Substitutions in a nanobody designed against an ArsR family transcriptional regulator

The target is an ArsR family transcriptional regulator from Gammaproteobacteria.

Target sequence: MDSLTVCKALADDTRLCVLLLLLERGELCVCDLMDVLILSQPKVSRHLAMLRNADLVCSERRGQWMYYRLDPNLPAWVTSMLQAATQGYVARMQELTINSDNGGQPCCQTAC

Starting nanobody (numbered sequentially, not by an antibody scheme): EVQLVESGGGLVQAGGSLRLSCVASGITIENLFMAWYRQPPGNERDWVATIGGEYISYADSVKGRFTVSRDNAKNTLYLQMNSLEPEDTATYYCWDPQRYIWGQGTLVTVSS

Predicted structure:
């Protein structure tokens, strides 16, 4: 995993939001991400595939739903970049938090 | 070996206050992203709050009533819960999302 590959994966509002939400929440399913980001499933799934191909996230199927989390083997320098990025995205993350509190979350249940 | 141990739960009347503690061992929590979750009886775990460096975020349901903080000298994460409601009844967990480590939980019961 090199710095350029990581920077390219982060250079998109949707992908950055996904990564920072997973840092904040630990684990989210595709339906949670659709609701929070106000995006269609195909668009969310495309960005998740890009993040998985960059080895930034891992996934687990639980029944009919896919759950995502930050890859547990991420190098410390990658997690440090994501943590620092939260400071530059506070307003955006507050916006996402408001959107995410509107209802129950039936698909989030277990860990990767 | 990393461990998170919650304490401070108990029975409290509606409108009351409790402070939960999470003592970490095997890691230094200063500037790490740490979170509080809760699991109401018969329900899934819900995100409550996250703290990381200067970043702090709350679920809307607890905003203004709960405060997350940490004491770096004691390597301890806190959740101050004020104006408690029966809906706050849950087992509360602290969480290290990067290492995917949960504490054992501490039960909070809020009676009407």
């Amino acid at each position: 995993m090199d710095s350029l590959t990581v920077c390219k994966a982060l250079a998109d509002d949707t992908r950055l939001c996904v990564l920072l939400l997973l840092l904040e929440r630990g684990e989210l399913c595709v339906c949670d991400l659709m609701d929070v980001l106000i995006l269609s499933q195909p668009k969310v799934s495309r960005h998740l595939a890009m993040l998985r191909n960059a080895d930034l996230v891992c996934s687990e199927r639980r029944g009919q739903w896919m759950y995502y989390r930050l890859d547990p083997n991420l190098p410390a320098w990658v997690t440090s970049m994501l943590q620092a990025a939260t400071q530059g995205y506070v307003a955006r993350m507050q916006e996402l938090t408001i959107n995410s509190d509107n209802g129950g979350q039936p698909c989030c249940q277990t860990a990767c | 070996e990393v461990q998170l141990v919650e304490s401070g739960g108990g029975l409290v009347q509606a409108g009351g206050s409790l402070r939960l503690s999470c003592v970490a061992s095997g890691i230094t929590i200063e500037n790490l992203f740490m979170a509080w979750y809760r699991q109401p009886p018969g329900n899934e775990r819900d995100w409550v709050a996250t703290i990381g460096g200067e970043y702090i975020s709350y679920a809307d349901s607890v905003k203004g009533r709960f405060t997350v903080s940490r004491d770096n000298a004691k390597n301890t994460l806190y959740l101050q819960m004020n104006s408690l409601e029966p809906e706050d009844t849950a087992t509360y967990y602290c969480w290290d999302p990067q290492r995917y480590i949960w504490g054992q939980g501490t039960l909070v019961t809020v009676s009407s």

All structures and outcomes described here are computed predictions, not measurements.

Round 1. Engineered into the starting design, S57Y/Y100R is predicted to loosen binding. Beforehand, S57 in CDR2 only grazes target E24, while Y100 in CDR3 hydrogen-bonds to target E27. Arginine could in principle pair with that glutamate, but the variant cannot be placed reliably on the target, and neither substitution can be blamed separately. The starting sequence remains the working design.

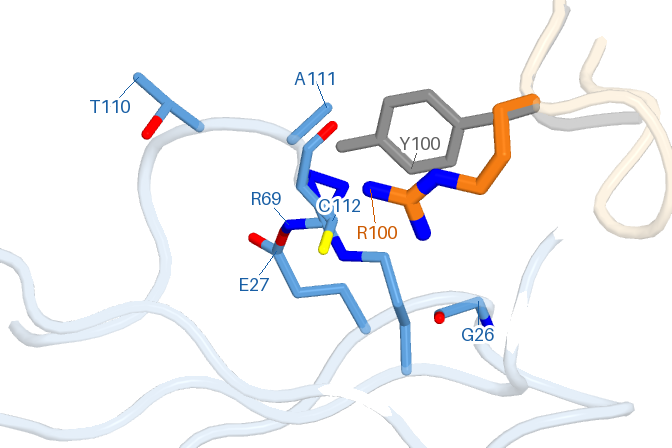
Y100R overlaid on the earlier pose near target G26, E27 and R69, with the old side chain gray, the new one orange and target residues blue. Each close-up shows one of several predicted models, with close polar atoms joined by dashes; the text follows the consensus of the predictions, so the two can differ.

Round 2. With T50V, predicted binding weakens. T50 in CDR2 rests against target E24, and the valine variant has no dependable pose. Valine is similar in shape but has a methyl in place of the hydroxyl, so polarity may matter beside this acidic residue. Threonine stays.

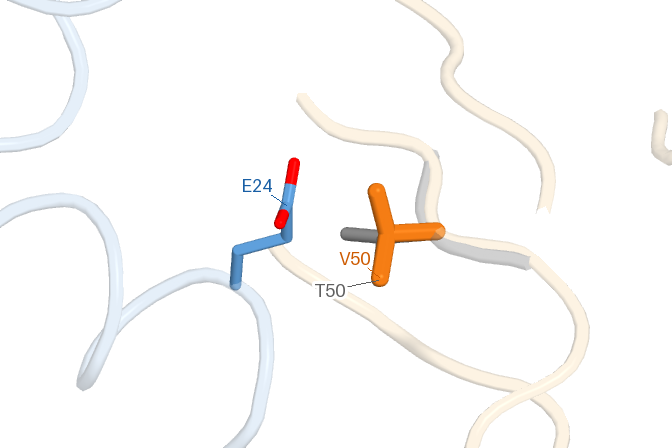
T50V overlaid on the earlier pose beside target E24.

Round 3. Carrying Y55R, the modelled complex appears less stable than that of the working design. Y55 in CDR2 hydrogen-bonds to target E24 and lies against target T86, V90 and M93. No clear binding mode emerges with arginine, which probably cannot replace an aromatic ring on this largely nonpolar helical surface. Tyrosine is retained.

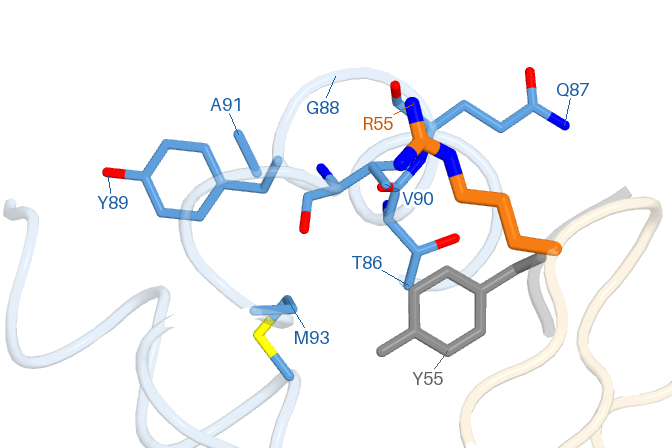
Y55R overlaid on the earlier pose near target T86, V90 and M93.

Round 4. Y100W appears beneficial to predicted binding. The tyrosine's hydrogen bond to target E27 gives way to tryptophan packing against target R69, and the nanobody shifts on the target. A broad indole ring suits an arginine neighbor, although the shift may also contribute. Y100W enters the working design.

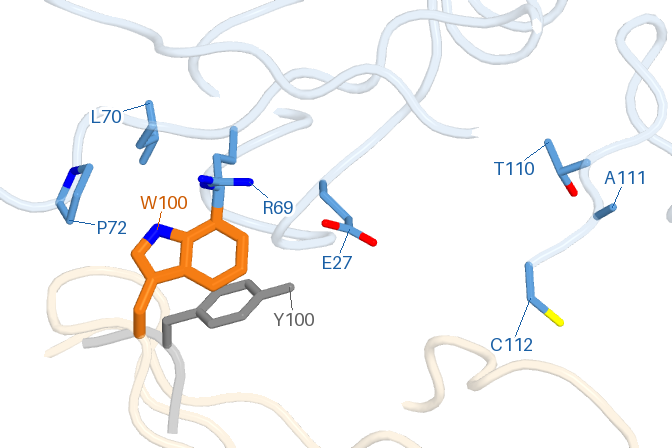
Y100W with target E27, R69, L70 and P72.

Round 5. Introduced into CDR1, L32Q/F33H is expected to loosen binding. Either residue at binder position 32 merely brushes target Q83, and H33 keeps the phenylalanine's contacts with target L23, Q83 and T86. Target Q83 gains a hydrogen bond with binder Q98 and loses one with the backbone of binder N31, while a like-charge approach between binder D60 and target D101 disappears. These mixed changes do not explain the decline, and the pair is dropped.

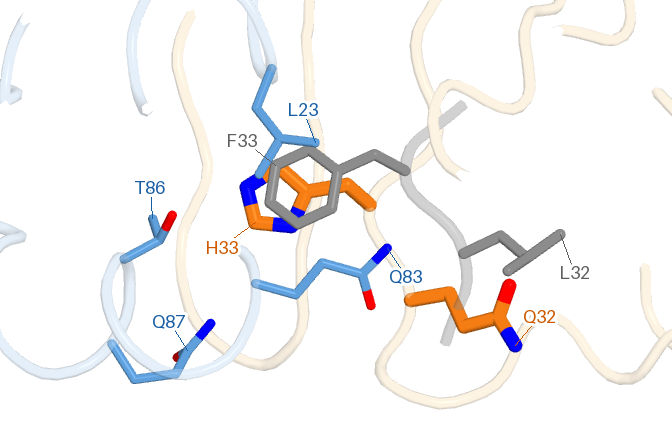
L32Q/F33H with target L23, Q83, T86 and Q87.

Round 6. With F33H alone, predicted binding weakens sharply. The variant has no trustworthy pose. In this background, the smaller, more polar histidine may be a poor substitute for a phenyl ring against target L23, Q83 and T86. The working design is unchanged.

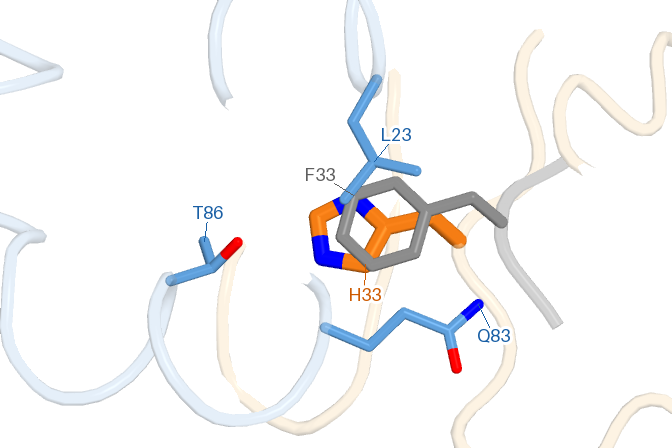
F33H with target L23, Q83 and T86.

Round 7. Carrying F33Y/Y55W, the computed complex appears far less stable. In the working design, F33 sits against target L23, Q83 and T86, while Y55 contacts target T86 and hydrogen-bonds to target E24. Both side chains grow, and position 55 loses its hydroxyl. Crowding or loss of that bond could be responsible, but the variant's placement is too uncertain to tell. Neither substitution is kept.

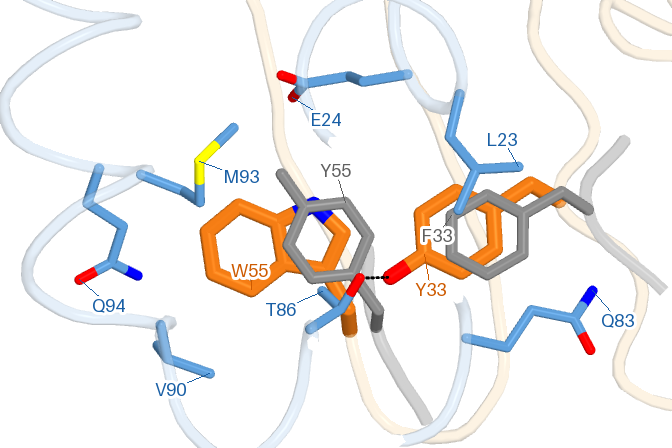
F33Y/Y55W with target L23, E24, Q83, T86 and M93.

Round 8. N31Q/E54A appears detrimental to modelled binding. The backbone of N31 in CDR1 hydrogen-bonds to target Q83, which Q31 scarcely reaches. In CDR2, alanine gives up the faint contact of E54 with target Q87. New packing between binder W100 and target G26 seems not to compensate, and the pair is discarded.

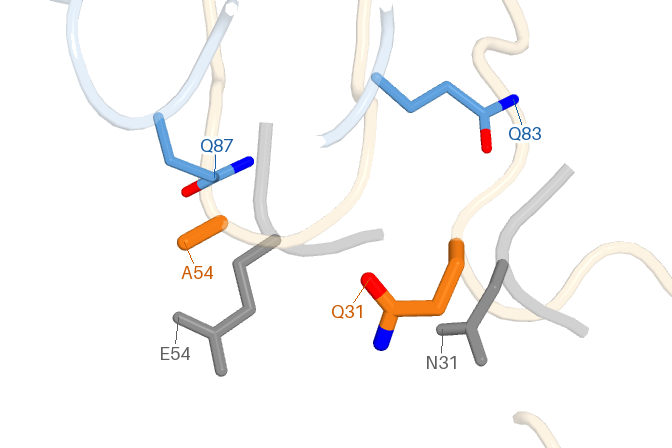
N31Q/E54A with target Q83 and Q87.

Round 9. Engineered into the working design, S57R is predicted to tighten binding. By now the serine hydrogen-bonds to target E24. Arginine forms a salt bridge there, packs against target M93 and Q94, and hydrogen-bonds to the backbone of target M93 and L96. The backbone of binder I56 also gains a bond to target Q94. Arginine's reach and charge plausibly outweigh its proximity to positively charged target R25 and the loss of binder N31's bond to target Q83. S57R is carried forward.

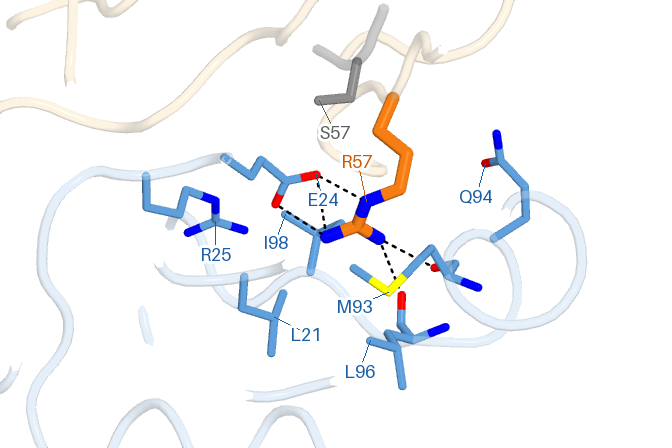
S57R with target E24, R25, M93, Q94 and L96.

Round 10. With T50A, computed binding weakens. T50 now both packs against target E24 and hydrogen-bonds to its backbone, whereas alanine makes only marginal contact. That loss apparently exceeds the benefit of new backbone hydrogen bonds from binder G52 and E54 to target Q87. Threonine is kept.

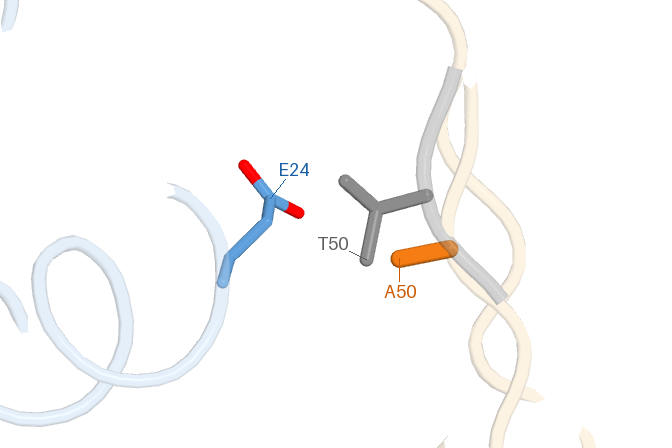
T50A beside target E24.

Round 11. Carrying P97T/Q98L in CDR3, the modelled complex appears more stable. Previously, P97 skims target residues L23 to G26, and Q98 contacts target L23 and hydrogen-bonds to its backbone. T97 takes over that bonding role and settles against target R25 and G26, while L98 packs against target L23 and T79. Binder W95 also gains packing with target R25 and G26, although R57 loses its bond to target L96. The pair seems to preserve a polar anchor while adding nonpolar contact. Both are adopted, with their separate contributions unknown.

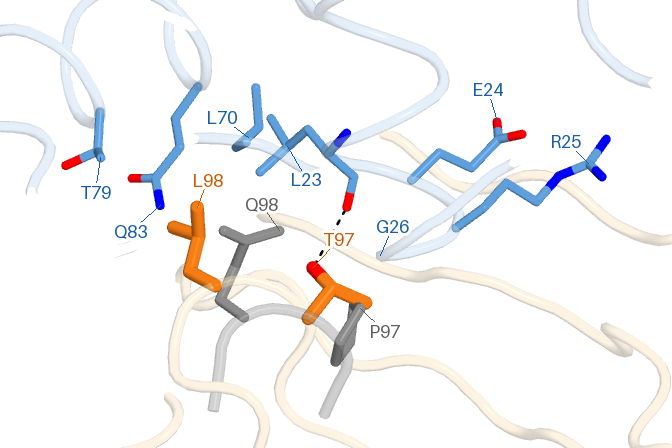
P97T/Q98L with target L23, R25, G26 and T79.

Round 12. F33H/W95F appears beneficial to predicted binding. H33 retains the contacts with target L23, Q83 and T86, and the smaller F95 in CDR3 largely withdraws from target R25 and G26. The backbone of binder E54 gains a hydrogen bond to target Q87, and R57 recovers its bond to the target L96 backbone. Less bulk may let CDR2 seat better. However, the background has changed since round 6, so W95F cannot be singled out as the reason histidine is now accommodated. Both join the working design.

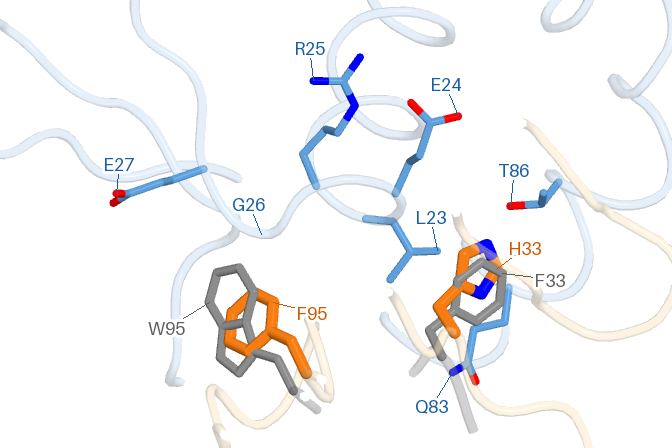
F33H/W95F with target L23, R25, G26, Q83 and T86.

Round 13. Introduced into CDR2, I56T is predicted to leave binding about the same. Both residues hydrogen-bond to target Q94 through their backbone, which probably explains why the side chain matters little. The working design keeps isoleucine.

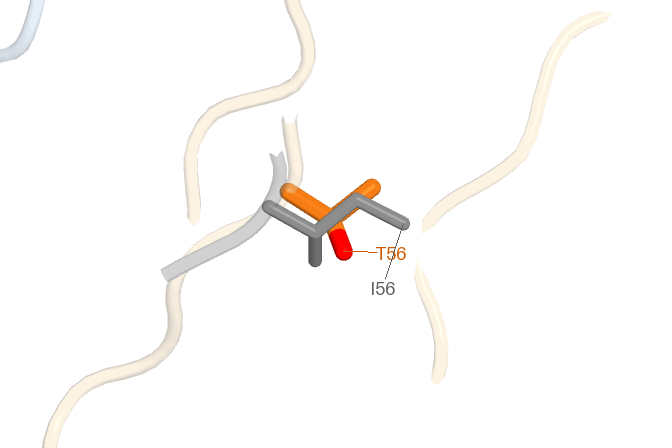
I56T, with no target residue near enough to be drawn.

Round 14. With T97Y, predicted binding weakens greatly. T97 bonds to the backbone of target L23 and fits against target R25 and G26, whereas the variant finds no reliable orientation. Tyrosine carries its hydroxyl at the end of a bulky ring and is probably too long for this close approach. T97 stays.

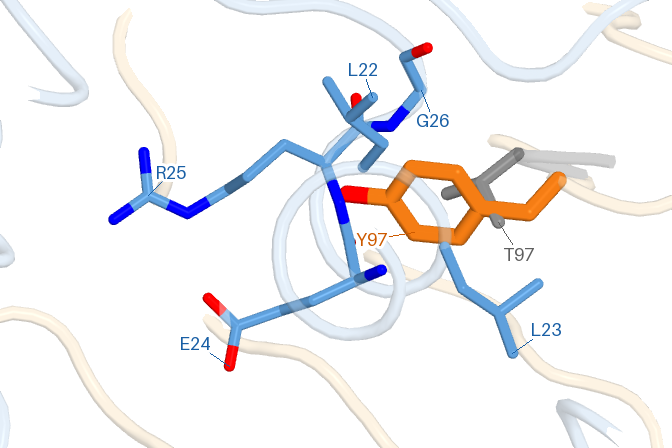
T97Y overlaid on the earlier pose near target L23, R25 and G26.

Round 15. Carrying T50V/F95Y, the computed complex appears about as stable as that of the working design. V50 still packs against target E24 but loses the backbone hydrogen bond, and Y95 rests against target G26. Binder W100 gains contacts with target G26 and L70, and binder D60 with target N102, while binder Y55, T97 and L98 each lose some packing. Gains and losses may cancel, so valine is not shown to be harmless alone. The pair is not adopted.

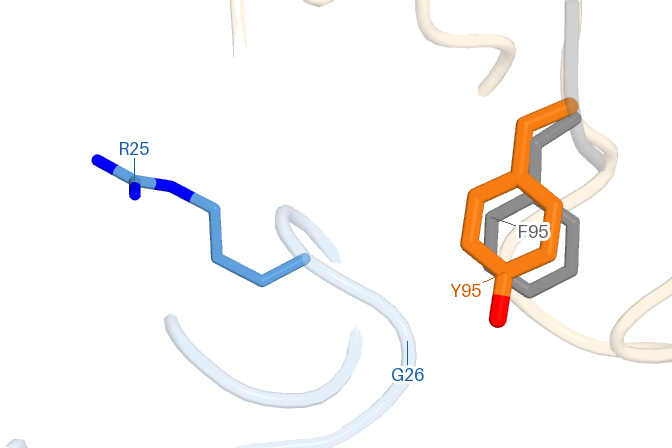
F95Y with target R25 and G26.

Round 16. H33T/Y55D appears strongly detrimental to modelled binding. It removes the ring facing target L23, Q83 and T86, as well as the ring covering target E24, T86, V90 and M93. No credible pose results. Lost packing and repulsion between the new aspartate and target E24 are plausible causes, though they cannot be separated. The pair is rejected.

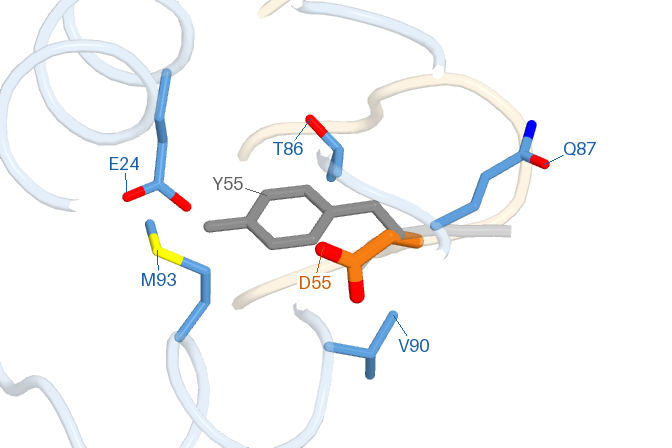
Y55D with target E24, T86, V90 and M93.

The best design overall is that of round 12, which carries F33H/S57R/W95F/P97T/Q98L/Y100W. It is predicted to bind far better than the starting nanobody, and its interface is modelled with confidence.

Final sequence: EVQLVESGGGLVQAGGSLRLSCVASGITIENLHMAWYRQPPGNERDWVATIGGEYIRYADSVKGRFTVSRDNAKNTLYLQMNSLEPEDTATYYCFDTLRWIWGQGTLVTVSS

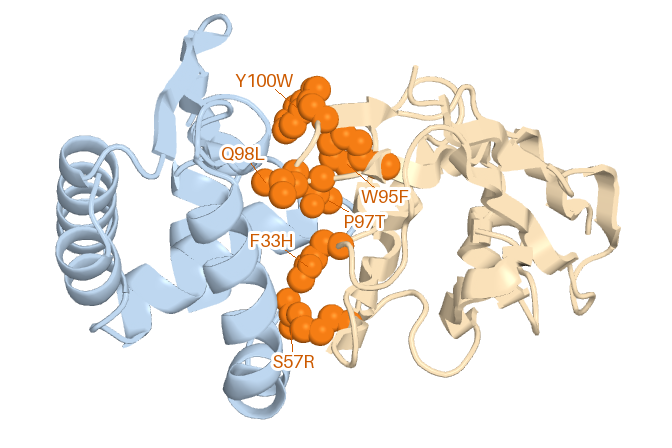
The final complex, with the target pale blue, the nanobody pale orange and side chains that differ from the start as orange spheres.

The predictions favor a binder that surrounds target E24 with polar partners while covering the neighboring helical surface. In CDR2, this means a small hydroxyl-bearing residue at position 50, tyrosine at 55 to combine a hydrogen bond with packing against target T86, V90 and M93, and arginine at 57 to form the salt bridge and reach the target backbone. Binder positions 52, 54 and 56 contribute through their backbones.

In CDR3, the favored combination is a compact hydrogen-bond donor at 97, leucine at 98 against target L23 and T79, and tryptophan at 100 against target R69. Framework residues Y37 and W47 support the interface at target R25. Binder position 33 carries an aromatic ring in every accepted design, with histidine favored only in the later background alongside F95.

The predictions argue against a charged residue at binder position 55, a bulky ring at 97, alanine at 50, and enlarging 33 and 55 together. They also caution against assuming that a substitution behaves alike in every background.